# A helical minibinder against a DUF2171 domain

The surface covered by the binder consisted of a patch of β-strands, bordered on one side by a loop rich in glycine and nonpolar residues and on the other by a short, charged turn. It belonged to a DUF2171 domain-containing protein from Oligoflexus. The 78-residue minibinder laid its second helix across the strands, with its first helix beside the loop.

Target sequence: MAMDLALIKPNLLVQAKGTGPVPGLQGITVGSVDAVDGPFVKLRNNNGKNGGHYHWIHLDCVDYADDKAIYLKLTENEFRTVRLDTQPLHDH

Starting binder sequence: HKFFKKLKKIIKEMIMAIFFLIKLIKEYIRLSKNPKGSKEEIEEALLMIEVQIRRAIHEFKRALKELIEVIKEELKKQ

Here is the predicted structure of the unmutated complex.
């Protein structure tokens, strides 16, 4: 079932899969949610509360969410590979 | 043979999730009782451990659901 977009709220942590023996079990924080931006999630980077370092990932990369975090389908390396450094174009 | 291989894998995943969960809970309690750093640093560390606990619980539930489905599939072969 598709994830409910209402669950993706500002300031949630964004957790990728870690590199431990059970990657899905172990996670690593790669940023926090700034906003949903069309079919993308706009992220603030790990080092800051500032808005100067934004990344975008497609909503398909999100596995699930709760009131503390969104949890990515991606490992940290995959996240670093696919993340966008500029706002993507989308309809509306 | 194939059923038991699936069963062993799922049970191993569930056990690993339990061990990891116990480790995380111990770490949460330790940090709560003996905090080091600024208030902001402690709060961030506790939040990160909490998020990992939530992930471990979610993965245990997913493994349990998969286990039930594997058993149902095997029983259907009668």
């Amino acid at each position: 079932m598709a994830m409910d977009l209402a669950l993706i709220k500002p300031n949630l942590l964004v957790q990728a899969k870690g590199t431990g023996p059970v990657p899905g079990l172990q996670g690593i924080t790669v940023g926090s949610v700034d906003a949903v931006d069309g079919p993308f999630v706009k992220l603030r980077n790990n080092n800051g509360k500032n808005g100067g370092h934004y990344h975008w990932i497609h909503l398909d990369c999100v596995d699930y969410a709760d009131d503390k975090a969104i949890y990515l389908k991606l490992t940290e390396n995959e996240f670093r590979t696919v993340r966008l450094d500029t706002q993507p174009l989308h309809d509306h | 043979h194939k059923f038991f291989k699936k069963l062993k894998k799922i049970i191993k995943e569930m056990i690993m999730a339990i061990f990891f969960l116990i480790k995380l809970i111990k770490e949460y309690i330790r940090l709560s009782k003996n905090p080091k750093g600024s208030k902001e640093e402690i709060e961030e560390a506790l939040l990160m451990i909490e998020v990992q606990i939530r992930r471990a619980i979610h993965e245990f539930k997913r493994a349990l659901k998969e286990l039930i489905e594997v058993i149902k599939e095997e029983l259907k072969k009668q």

All complexes described here were modelled, and every binding outcome was a prediction drawn from them, not a measurement. Each trial applied mutations chosen by a script to the best design so far and was judged against that design.

## The edges of the site

Trial 1 combined M16I and H58S. In the starting binder, Met16 rested against target Val22 in the loop, and His58 against target Tyr64. The pair was predicted to be damaging. No reliable binding arrangement emerged, so new contacts could not be assigned. Shorter side chains may have failed to reach these partners, but either mutation could have been responsible.

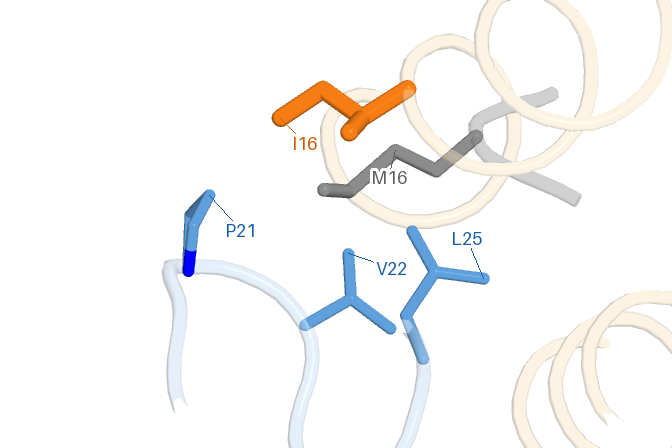
M16I near target Pro21, Val22 and Leu25, with the old side chain in gray, the new one in orange and target residues in blue. Only one of the repeated predictions is pictured each time, with dashes for its possible hydrogen bonds; the text counts only contacts that most of the models share.

Trial 2 introduced L47R and E59N. Binder Leu47 had lain against target Leu13 and Lys68, and Glu59 against target Gly24 and Leu25. The ranking was essentially unchanged, and the pair was not kept. Arg47 still touched Leu13 and hydrogen-bonded to the backbone of target Asn11, while Asn59 retained only Leu25. New polar interactions, including a salt bridge from binder Arg62 to target Asp63, may have offset the lost packing.

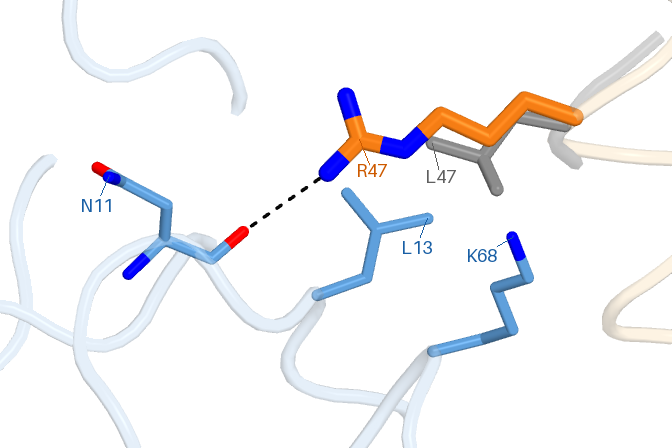
L47R beside target Asn11, Leu13 and Lys68.

In trial 3, F20W enlarged a binder ring that covered target Leu25 and Gln26. This was predicted to be tolerated, without an advantage. Tryptophan met the same residues, suggesting that the extra ring area found little more to cover. Binder Arg55 added hydrogen bonds to the target backbone, with no evident benefit.

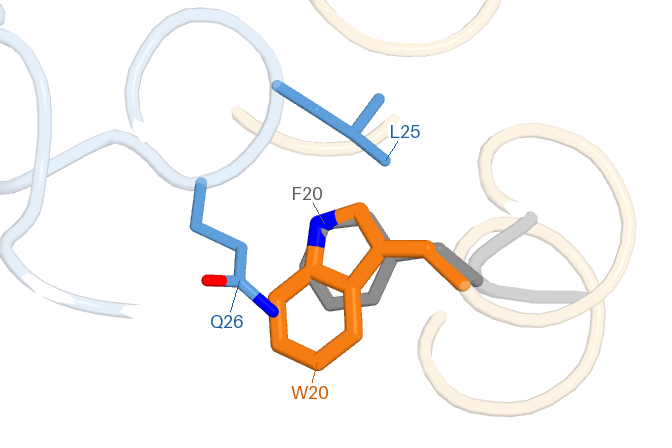
F20W beside target Leu25 and Gln26.

Trial 4 made F20Y, adding a hydroxyl to that same ring over Leu25 and Gln26. The modelled interaction was about as strong as before. Tyrosine preserved the packing, so the three aromatic residues appeared interchangeable here. The starting sequence remained the best design so far.

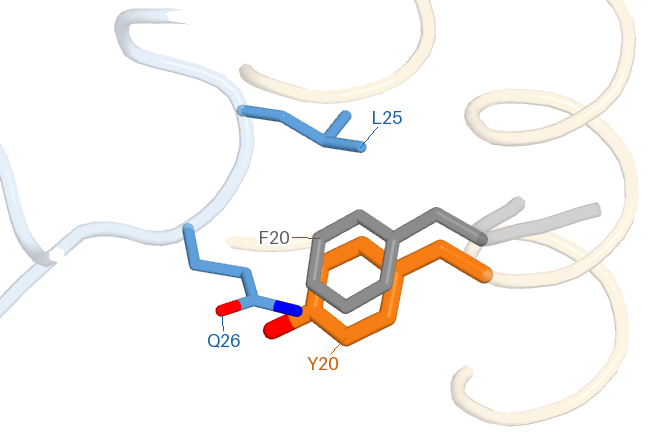
F20Y beside target Leu25 and Gln26.

## The strands and the charged turn

Trial 5 paired M16P with V51A, altering the binder methionine on target Val22 and the valine seated among target Gln15, Ala69 and Tyr71. The result was a far poorer predicted binder, with no dependable placement on the target. Proline disrupts helical hydrogen bonding, and alanine would fill less of the valine's space; both were plausible causes.

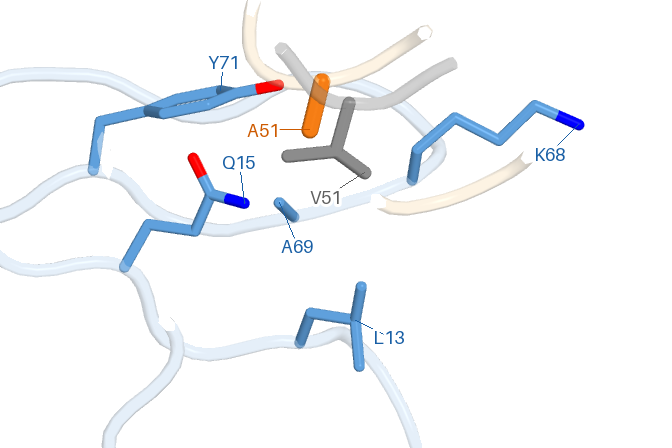
V51A among target Leu13, Gln15, Lys68, Ala69 and Tyr71.

R54M, in trial 6, replaced a binder arginine that formed salt bridges with target Asp66 and Asp67 and also leaned on Lys68. It ranked worse, and the position of the binder became uncertain. Methionine is long and flexible but uncharged, so the likely cost was the lost pairing with the aspartates.

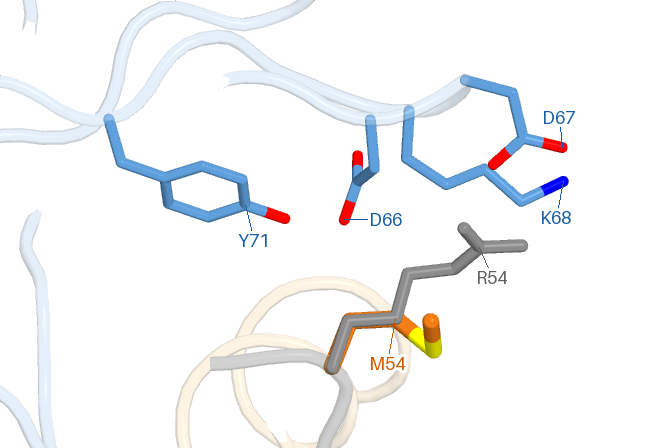
R54M near target Asp66, Asp67, Lys68 and Tyr71.

Trial 7 made M48E, where the binder's methionine had rested on target Thr29. The mutation was computed to be favorable and was carried forward. Glu48 hydrogen-bonded to Thr29, although binder Ala17 lost contact with target Leu25. A carboxylate is a good acceptor for a threonine hydroxyl, and probably suited this spot better than nonpolar packing alone.

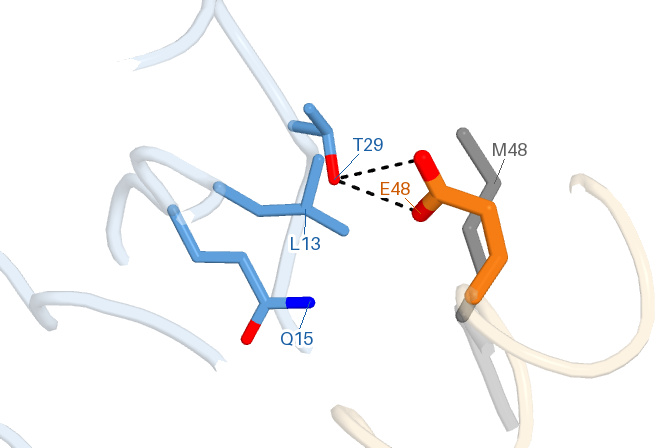
M48E near target Leu13, Gln15 and Thr29.

## The first helix

Trial 8 tested I18F and I22L, at binder positions with no consistent target contact. The design ranked level with the best so far and was set aside. Neither new residue engaged the target, which probably explained the indifference, although binder Ala17 returned to target Leu25.

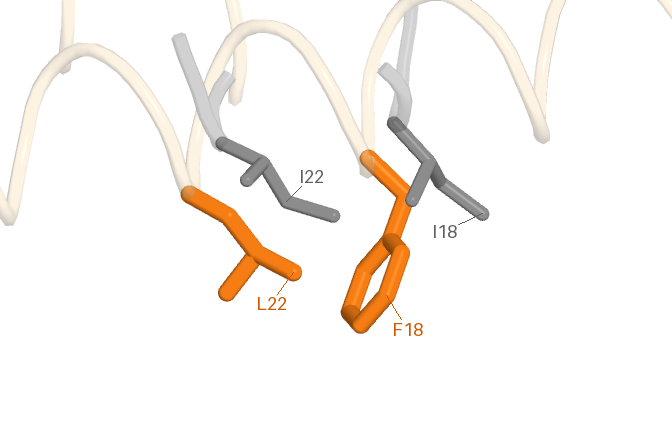
I18F and I22L, with no target residue near enough to be drawn.

In trial 9, F20S removed the binder's ring from target Leu25 and Gln26. The modelled interaction got weaker. Serine touched only Leu25, and added packing from binder Ala17, Arg55 and Ala56 did not compensate. Together with the tryptophan and tyrosine results, this suggested that position 20 needed a broad side chain spanning both loop residues.

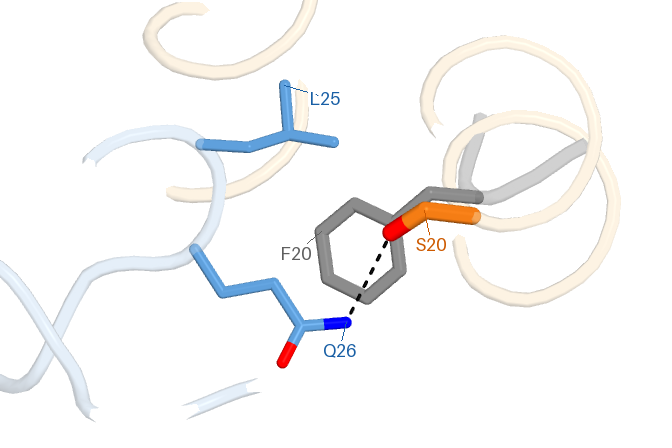
F20S beside target Leu25 and Gln26.

Trial 10 brought together E13M and A45K. Binder Glu13 had touched target Val22, whereas Ala45 had no regular partner on the target. The combination was predicted to be advantageous and became the best design so far. Met13 reached both Val22 and Leu25, Ala17 again met Leu25, and Lys45 stayed clear of the interface. Methionine plausibly matched the nonpolar loop better than glutamate, but its contribution was not separated from that of the lysine.

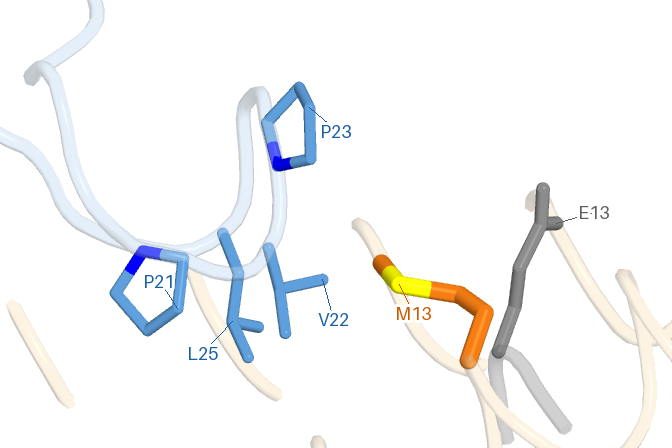
E13M beside target Pro21, Val22, Pro23 and Leu25.

## The second helix

Trial 11 combined E48I and R55L. Binder Glu48 had hydrogen-bonded to target Thr29. Arg55 had done so with target Gln15 and the backbone of Ala16 and Gly24, while lying along Leu25 to Gly27 and Tyr71. The design ranked far worse. Ile48 only grazed target Leu13 and Thr29, Leu55 kept just Tyr71, and binder Arg62 came close to the similarly charged target Lys17. Neither replacement could hydrogen-bond through its side chain, and the arginine's link between strands and loop was gone, though the penalty could not be apportioned.

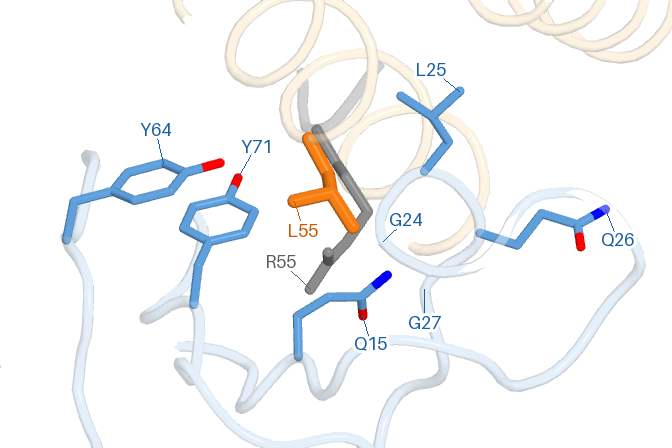
R55L among target Gln15, Gly24, Leu25, Gln26, Gly27, Tyr64 and Tyr71.

Trial 12 made H58E alone, changing the binder histidine that lay on target Tyr64. This was computed to be unfavorable. Glutamate still touched Tyr64, but binder Gln52 and Arg55 lost packing on target Gly27 and Gln26, respectively. A ring may fit the tyrosine better, as would be consistent with the serine in trial 1, and a negative charge may also be unwelcome near the target's aspartates.

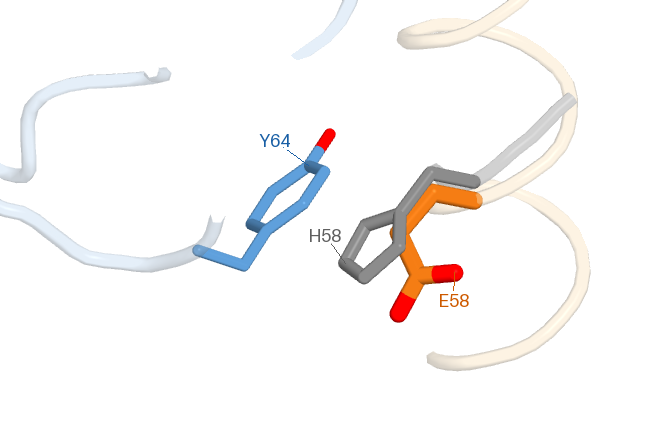
H58E beside target Tyr64.

Trial 13 introduced E48Q and A56G, at the binder glutamate bonded to target Thr29 and an alanine that skimmed target Leu25. The modelled interaction became much weaker. Gln48 lost the hydrogen bond and merely brushed target Leu13 and Thr29, Gly56 remained marginal, and several other contacts with the loop disappeared. The neutral amide may have been an inferior acceptor, but glycine also destabilizes helices and could have accounted for much of the loss.

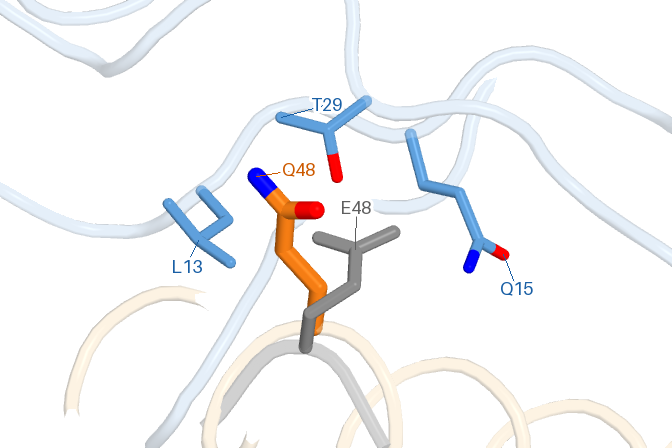
E48Q near target Leu13, Gln15 and Thr29.

## The loop and neighbouring strands

In trial 14, M13L and E50Q changed the binder methionine on target Val22 and Leu25 and the glutamate against target Lys68. The pair was predicted to be tolerated, but offered no gain and was not retained. The binder's new Leu13 kept only Val22, and Gln50 still lay against Lys68. Glu50 had formed no salt bridge there, which may explain why its charge seemed dispensable.

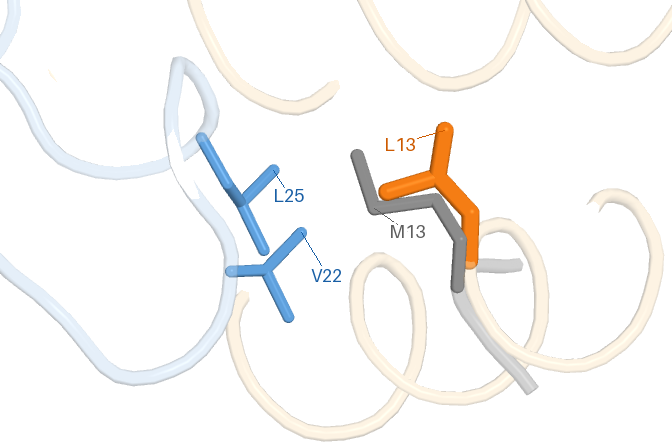
M13L beside target Val22 and Leu25.

Trial 15 paired K12F with E59A. Binder Lys12 had made no lasting target contact, and Glu59 had rested on target Leu25. This design was a better predicted binder, and both mutations were carried forward. Phe12 only brushed target Val22, Ala59 scarcely reached Leu25, and binder Met13 and Ala17 lost their hold on Leu25. The contacts did not explain the gain, although removing charges beside a nonpolar loop may have helped.

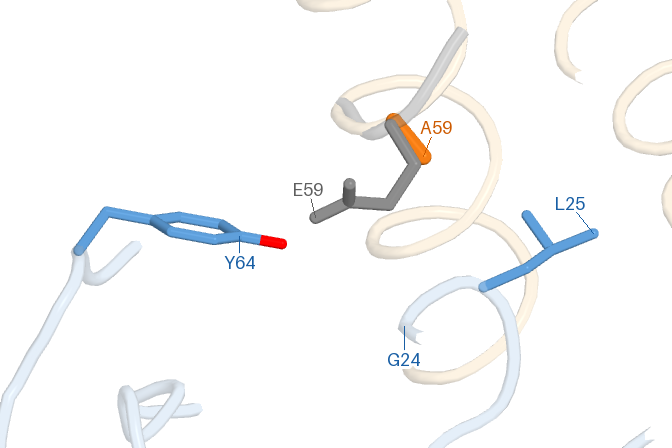
E59A near target Gly24, Leu25 and Tyr64.

V51G, in trial 16, deleted the binder side chain nestled among target Gln15, Ala69 and Tyr71. It was predicted to be severely damaging, and no trustworthy complex was obtained. Glycine would both vacate that space and loosen the helix. Alongside the alanine in trial 5, this pointed to a need for nonpolar bulk at position 51.

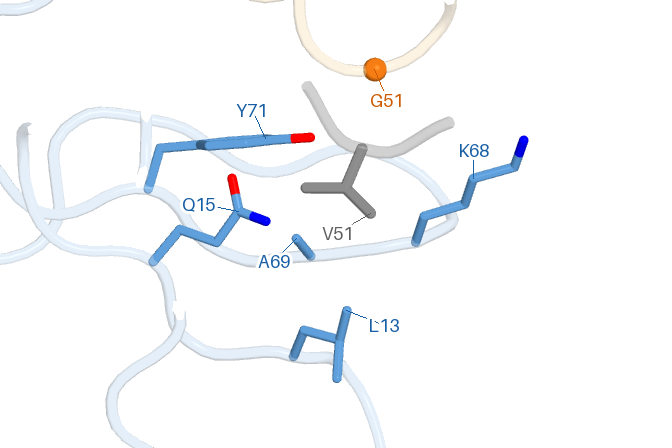
V51G among target Leu13, Gln15, Lys68, Ala69 and Tyr71.

Trial 17 made A59F, where the binder's alanine had been in slight contact with target Leu25. The modelled interaction got stronger, and the mutation was kept. Phe59 spread over target Val22, Gly24 and Leu25, while binder Met13 left Val22. The ring probably buried nonpolar loop surface that glutamate, asparagine and alanine had covered less well.

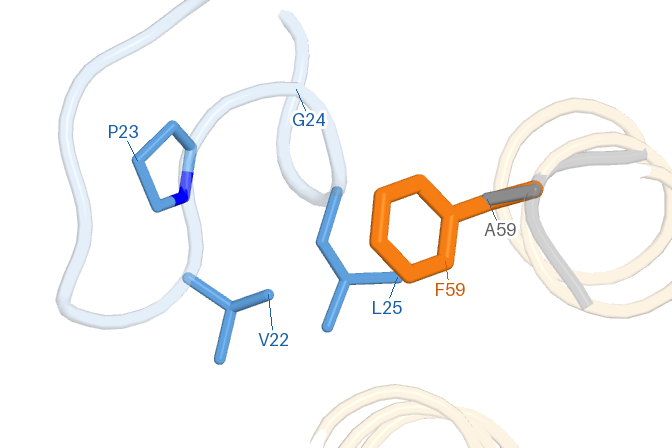
A59F beside target Val22, Pro23, Gly24 and Leu25.

## The interface as a whole

The best design overall came from trial 17 and differed from the start by K12F, E13M, A45K, M48E and E59F. It ranked far better than the starting binder, and its interface was modelled with confidence.

Final binder sequence: HKFFKKLKKIIFMMIMAIFFLIKLIKEYIRLSKNPKGSKEEIEEKLLEIEVQIRRAIHFFKRALKELIEVIKEELKKQ

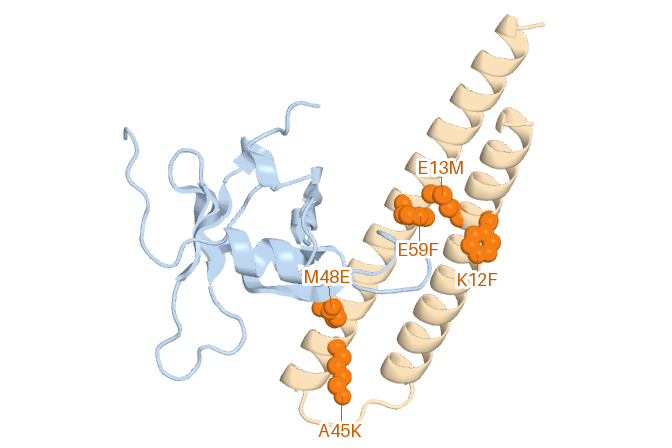
The final complex, with the target in pale blue, the binder in pale orange and side chains that differ from the start as orange spheres.

The predictions favored a binder whose second helix carried most of the interface. On the strands, they favored a compact nonpolar residue such as Val51 against target Gln15, Ala69 and Tyr71, and a carboxylate at position 48 for target Thr29. Binder Arg55 tied target Gln15 to the loop backbone, which binder Gln52 also hydrogen-bonded. On the other side, binder Arg54 paired with target Asp66 and Asp67, Arg62 with Asp63, and His58 lay on target Tyr64. Over the loop, the preference was for aromatic residues at binder positions 20 and 59, with Met16 retained on target Val22.

Binder positions 13, 18, 22, 47 and 50 appeared more permissive. The predictions argued against glycine at 51, a small polar residue at 20, loss of the positive charge at 54 and glutamate at 58. Less certainly, because these mutations came in pairs, they also discouraged replacing Met16, Glu48 or Arg55, and placing proline or glycine within the helices.